The starting design is a nanobody that sits against strands and adjoining loops of translation initiation factor IF-1, using all three CDR loops and part of its framework.

Starting nanobody: QVQLQESGGGLVQPGGSLRLSCIASGRTSSLYIIGWFRQVPGKERTFVSGIWWSSGTTYYVNSVKGRFTISRDRAKNTVYLQMNSLKPEDTAVYYCAAALKGESKTYWGQGTQVTVSS

Target: MAKKDGAIEVEGRVVEPLPNAMFRIELENGHKVLAHISGKMRQHYIRILPEDRVVVELSPYDLSRGRIVYRYK

The structures and binding changes described here are a model's predictions, not experimental observations. Residues are numbered sequentially along each chain, not by an antibody scheme.

The nanobody's CDR3 runs alongside target G30, H31 and K32, forming backbone hydrogen bonds, and its T106 bonds to target D62 and S64. Framework residues F37, E44, T46 and F47 gather around target P60, Y61 and L63. In CDR1, Y32 rests against target L27, N29 and H31, while in CDR2, W52 and Y59 cover target V10 and I8. This design is the first incumbent, the best so far, which each trial mutates and is compared with.

## Trial 1: G102H+S104D

G102H+S104D is computed to be neutral. Binder H102 keeps the backbone hydrogen bond to target G30 and adds packing there. Binder D104 still touches target K32, but trades a backbone hydrogen bond to S64 for a salt bridge with R24. An attractive new charge pair need not bring a net gain, and the incumbent stays.

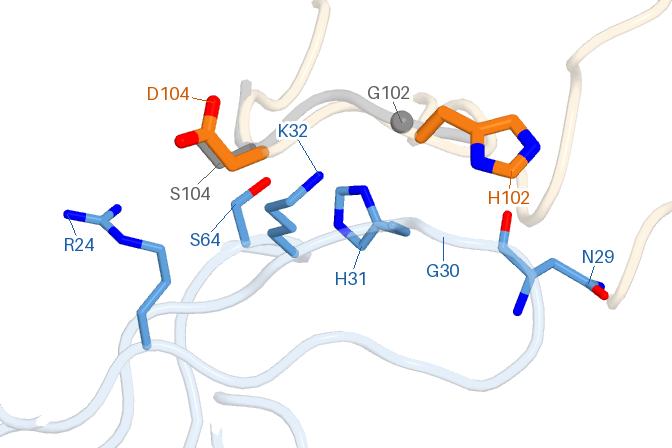
G102H+S104D near target R24, G30, K32 and S64, with old side chains in gray, new ones in orange and target residues in blue. Here and below, any dashes link polar atoms that lie close in one sampled model; some don't hold up in repeat predictions, and the text doesn't count them.

## Trial 2: L100S+K101Q+S104V

L100S+K101Q+S104V is expected to neither help nor hurt. Binder position 100 holds target H31 through its backbone with either side chain. Q101 adds a hydrogen bond to the backbone of target N29 and touches G30. V104 extends its packing from target K32 to V33 and L34, but loses the bond to S64. The mutations are not kept.

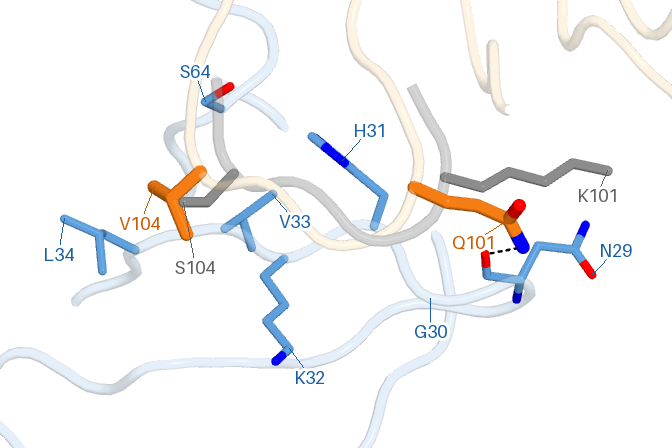
K101Q+S104V beside the target stretch from N29 to L34, and S64.

## Trial 3: I34M

I34M leaves the predicted stability of the complex unchanged. Although this binder position lies in CDR1, neither isoleucine nor methionine makes lasting contact with the target, which probably explains why one hydrophobic residue can stand in for the other. I34 remains.

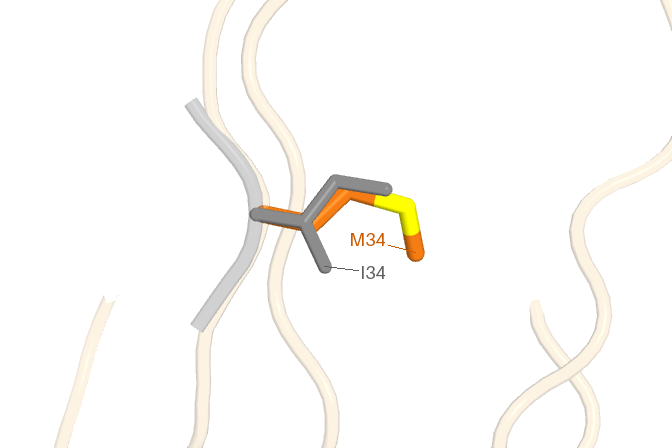
I34M, with no target residue near enough to draw.

## Trial 4: T106Q

T106Q is predicted to destabilize the complex severely. The binder's threonine hydrogen-bonds to target D62 and S64 and lies against L63. The variant cannot be placed reliably, so its contacts are unknown. A likely explanation is that threonine holds a hydroxyl close to the backbone, at a distance this target loop accepts and the longer glutamine overshoots. T106 is retained.

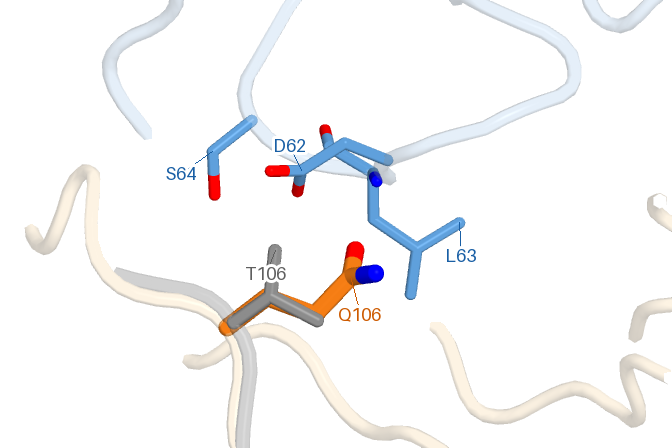
T106Q laid onto the incumbent's pose, with target D62, L63 and S64.

## Trial 5: G102F

For G102F, no real change in binding is expected. Like histidine earlier, phenylalanine preserves the backbone hydrogen bond with target G30 and leans on that residue. Binder position 102 appears to have room for a ring but little use for one, and the incumbent keeps its glycine.

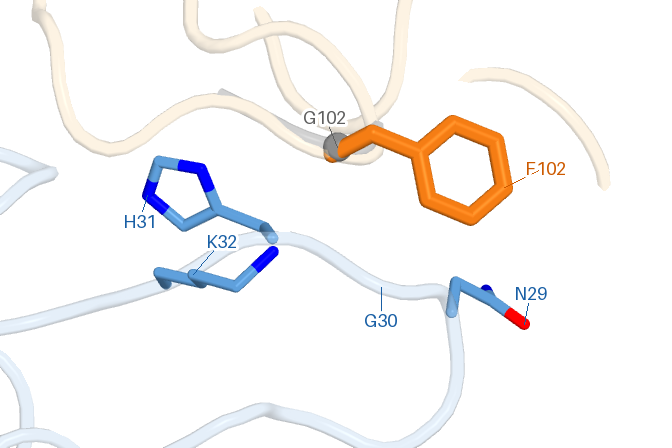
G102F next to target N29, G30, H31 and K32.

## Trial 6: W52R

W52R is computed to be favorable. The binder's tryptophan lies on target V10, whereas arginine forms a salt bridge with target E28. Elsewhere, binder I33 gains contact with target I8, and binder T106 gains a hydrogen bond to the backbone of target L63. With an acidic residue within reach, this spot may suit a polar partner better than a large aromatic, though the adjustments elsewhere could also contribute. The W52R design becomes the incumbent.

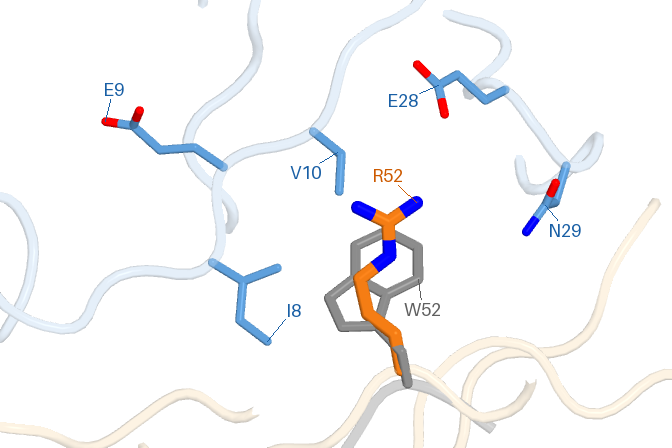
W52R among target I8, E9, V10, E28 and N29.

## Trial 7: Y32Q

Y32Q is expected to hurt badly. The binder's tyrosine spans target L27, N29 and H31, and glutamine reaches only N29. Binder I33 also loses target I8, while binder K101 picks up target G30. The broad aromatic ring probably covers the leucine and histidine in a way that a slender polar chain cannot. Y32 stays.

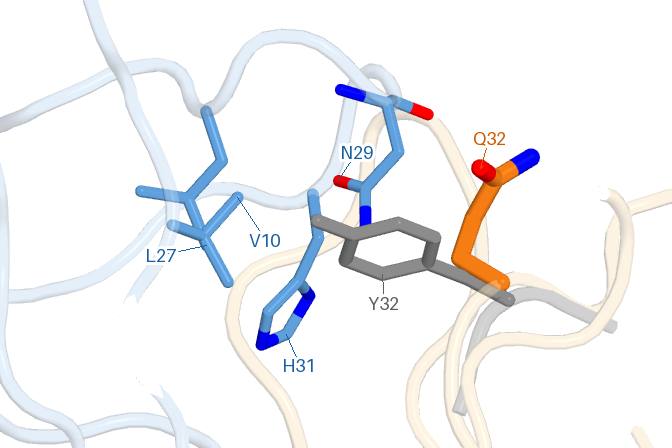
Y32Q with target V10, L27, N29 and H31.

## Trial 8: S54L+A97M+E103Q

S54L+A97M+E103Q is computed to be strongly unfavorable. In the incumbent, S54 has no stable target partner, A97 grazes target L63, and E103 bonds through its backbone to target H31 and K32. No trustworthy binding geometry emerges for the variant. Crowding by methionine or loss of the glutamate's charge could matter, but the contacts do not single out a cause. All three mutations are discarded.

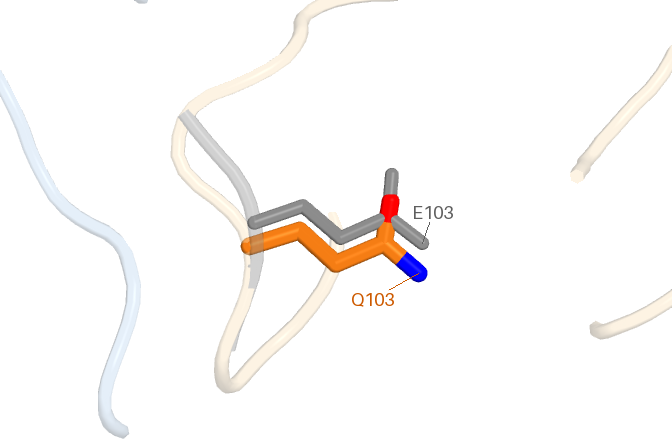
E103Q laid onto the incumbent's pose, with no target residue close enough to show.

## Trial 9: A99P

A99P is predicted to stabilize the complex. Proline touches target H31 and L63, just as alanine does, so the differences lie elsewhere. Binder R52 gains a hydrogen bond to the backbone of target E9, and binder K101 meets target G30. Meanwhile, binder I33 loses its packing against target L63, and binder S104 and T106 lose hydrogen bonds to target S64 and L63, respectively.

Proline restricts the backbone and may shift how CDR3 settles, but this mixed exchange of contacts does not clearly explain the gain. A99P joins W52R in the incumbent.

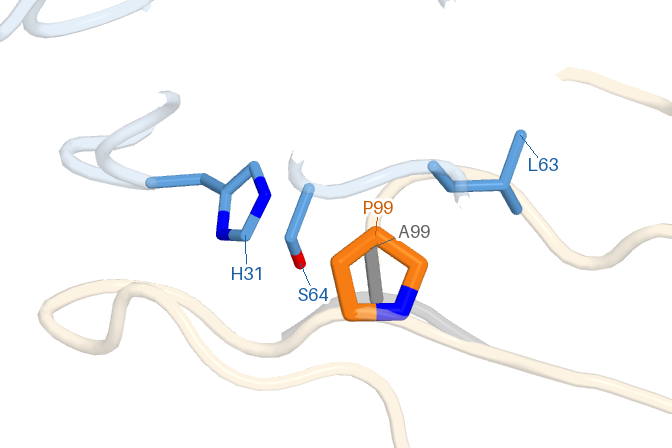
A99P beside target H31, L63 and S64.

## Trial 10: I33L

I33L makes little difference to predicted binding. The binder's leucine keeps the contact with target I8 and recovers the one with L63. Either of these similar hydrophobic side chains seems adequate here, and the incumbent keeps I33.

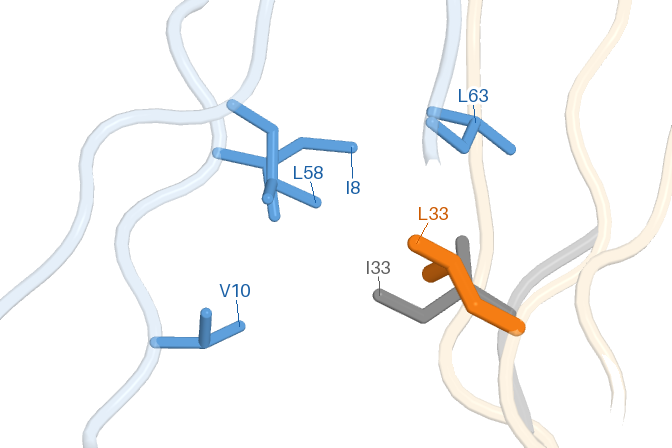
I33L among target I8, V10, L58 and L63.

## Trial 11: S104K+K105A

S104K+K105A is expected to hurt. Both binder positions only brush target S64 before and after, and position 104 gives up a faint contact with target K32. The clearer losses are nearby: binder K101 leaves target N29 and G30, and binder G102 loses its backbone bond to G30. Moving a positive charge toward target R24 and K32 may unsettle the loop, although removing K105 could also be responsible. Neither mutation is kept.

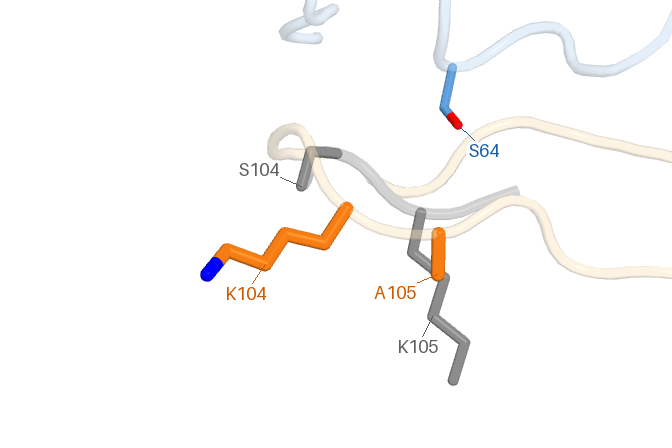
S104K+K105A near target S64, with the old binder laid onto the new pose.

## Trial 12: L100S+S104M

The pair L100S+S104M is computed to be favorable. Where the binder's S104 hardly meets the target, M104 lies across target R24, K32, V33 and L34 and bonds through its backbone to R65. Binder position 100 loses its backbone bond to target H31. The loop also changes its grip: binder G102 releases target G30, while binder K101 pairs backbones with target K32, rests on H31 and swaps packing on N29 for a hydrogen bond to its backbone.

Methionine's long, flexible, nonpolar chain plausibly suits this strand surface, including the hydrocarbon stems of arginine and lysine. The shorter valine in trial 2 does not reach target R24. Still, S104M is not tested alone, so the credit belongs to the pair, and both enter the incumbent.

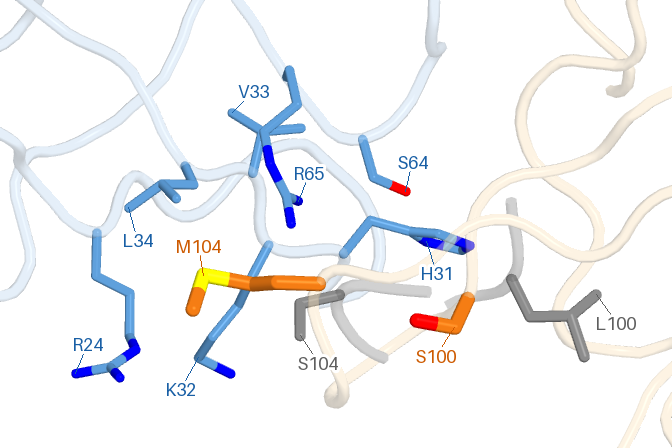
L100S+S104M with target R24, H31 through L34, S64 and R65.

## Trial 13: R52Q+K101R

R52Q+K101R is predicted to leave the complex about as stable as before. In the current incumbent, R52 no longer holds its salt bridge and only skims target E9 and V10, so there may be little to lose with a glutamine that skims V10. Binder R101 keeps the contacts with target G30, H31 and K32 but drops the bond to N29, and binder M104 loses its bond to target R65. The incumbent stands.

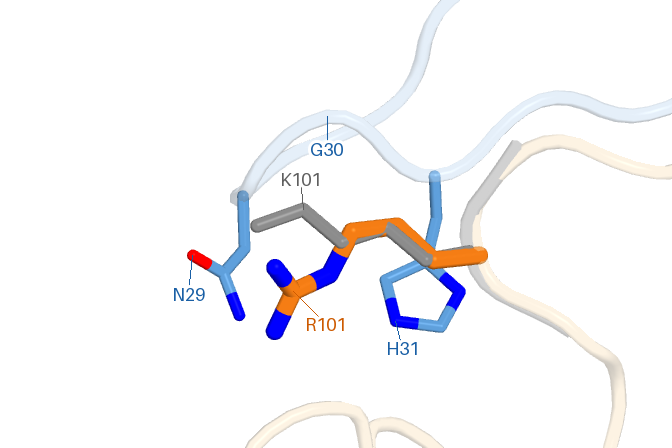
K101R alongside target N29, G30 and H31.

## Trial 14: R52M+P99G+S100L

The computed effect of R52M+P99G+S100L is neutral. Binder position 52 remains loosely engaged, G99 has only a light touch where proline presses on target L63, and L100 restores the backbone bond to target H31. Contacts also shuffle in CDR1 and the framework, with binder I33 moving from target I8 to L63. Proline is thus dispensable in this combination, though gains and losses may be cancelling. None of the three is carried forward.

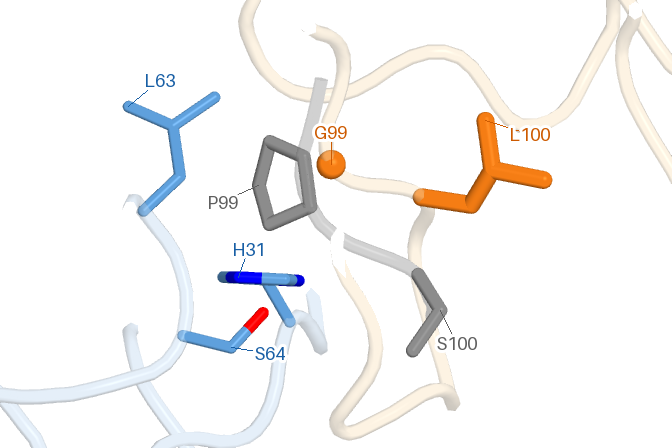
P99G+S100L near target H31, L63 and S64.

## Trial 15: Y59R+P99Q+K101M

Y59R+P99Q+K101M is predicted to destabilize the complex greatly. Each replaced binder residue has a role: Y59 covers target I8, P99 meets target L63, and K101 engages target N29 through K32. The variant has no dependable pose to inspect. Putting polar side chains against hydrophobic I8 and L63 is a plausible cost, but it cannot be separated from the loss of the lysine. The incumbent is unchanged.

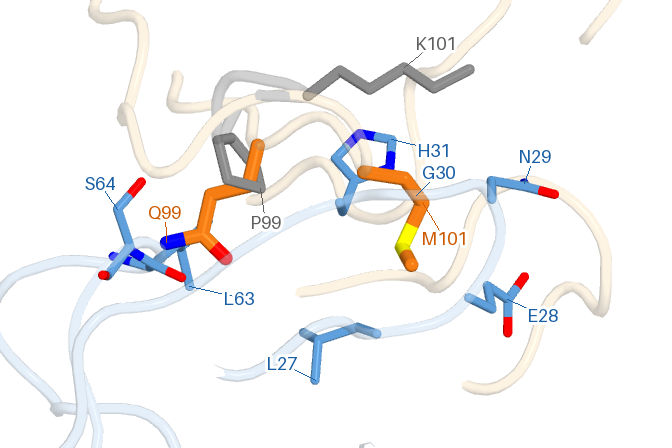
P99Q+K101M laid onto the incumbent's pose, with target L27 through H31, L63 and S64.

## Trial 16: R52H+T57N+G102Q

R52H+T57N+G102Q is expected to help. In place of the loosely engaged arginine, binder H52 packs against target E28 and hydrogen-bonds to it. Binder Q102 bonds to target K32 and the backbone of G30, where glycine offers only a glancing contact with K32. Binder position 57 has no persistent contact either way. Elsewhere, binder I33 regains target L63, and binder M104 loses its bond to target R65.

The new hydrogen bonds at 52 and 102 are the likeliest explanation, although no mutation is isolated. All three pass into the incumbent.

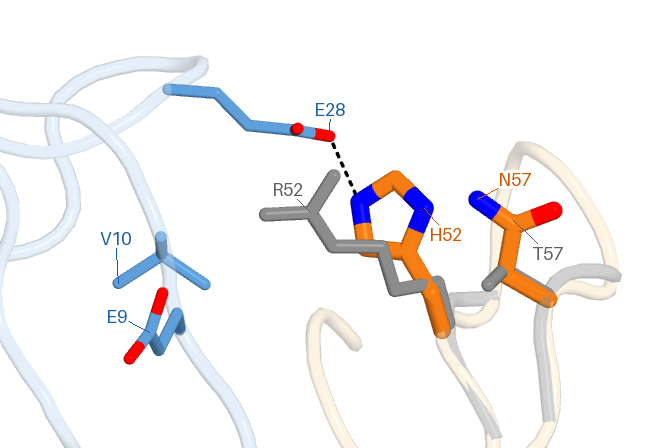
R52H+T57N with target E9, V10 and E28.

## Trial 17: K105E

K105E is computed to be neither favorable nor unfavorable. Both residues bond to target S64 through the binder's backbone, which probably explains why reversing the charge is tolerated. Binder M104 recovers its bond to target R65 without evident benefit. K105 stays.

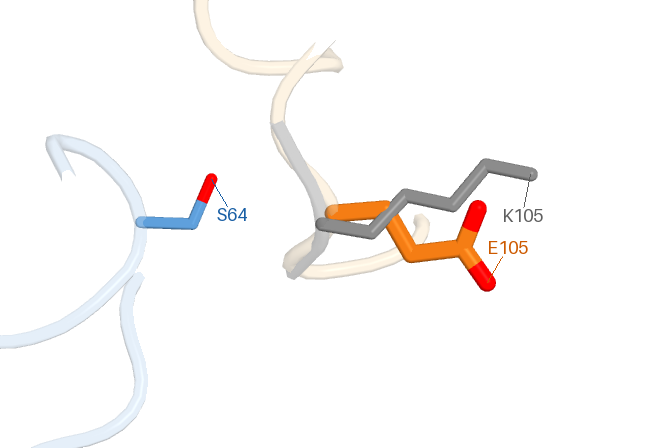
K105E beside target S64.

## Trial 18: S30L

With S30L, binding is expected to stay about the same. Binder position 30 bonds to target H31 through its backbone in both designs, and the larger leucine adds no contact. The mutation is not adopted.

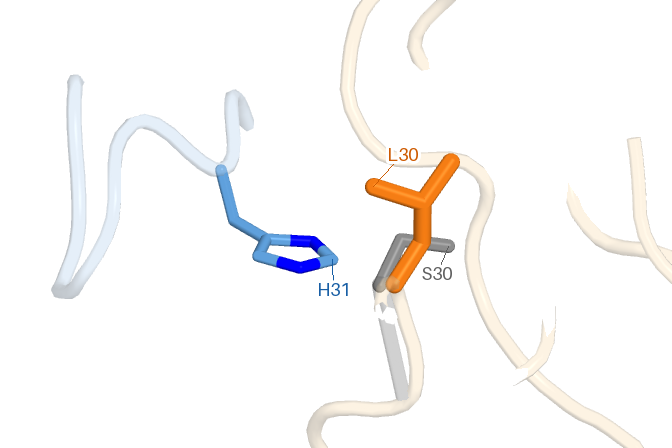
S30L beside target H31.

## The final design

The best design is the incumbent from trial 16, which carries W52H+T57N+A99P+L100S+G102Q+S104M relative to the start. Together these mutations are computed to be strongly favorable, and the interface is modelled with confidence.

Final nanobody: QVQLQESGGGLVQPGGSLRLSCIASGRTSSLYIIGWFRQVPGKERTFVSGIHWSSGNTYYVNSVKGRFTISRDRAKNTVYLQMNSLKPEDTAVYYCAAPSKQEMKTYWGQGTQVTVSS

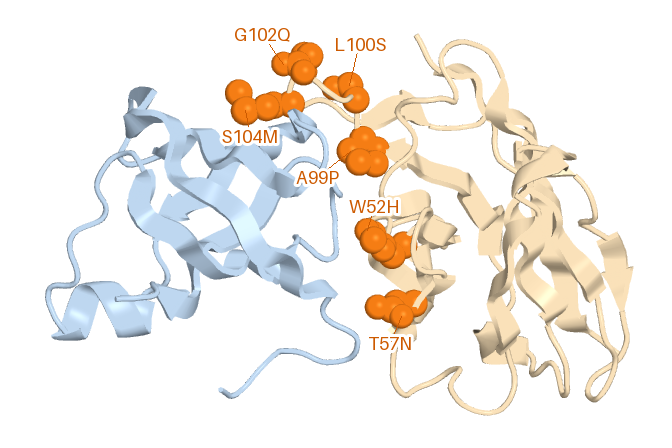
The whole final complex, with the target in pale blue, the binder in pale orange and side chains that differ from the start as orange spheres.

## What this target wants

The predictions most clearly favor keeping two binder residues from the start: aromatic Y32 against target L27 and H31, and the short, hydroxyl-bearing T106 at target D62 and S64. Glutamine at either position is expected to hurt greatly. Binder F37, F47 and Y59, with isoleucine or leucine at 33, supply hydrophobic cover for target I8, P60, Y61 and L63, although none of those three aromatics is tested alone.

The favored designs add a hydrogen-bonding or positive side chain at binder position 52 that can reach target E28, and proline at 99 against target L63, though glycine passes there in one combination. Evidence from combined mutations also points to a polar side chain at 102 that bonds to target G30 and K32, and a long nonpolar one at 104 across target R24 and K32 through L34.

Little gain is predicted from the swaps tried alone at binder 30 and 105, which bond through the backbone, or from a ring at 102. The combinations to avoid are S104K+K105A, S54L+A97M+E103Q and Y59R+P99Q+K101M. Overall, the predictions favor a binder that keeps its CDR3 backbone paired with the target strand around K32, preserves Y32 and T106, and fills loosely engaged positions with side chains matched to the nearby target chemistry.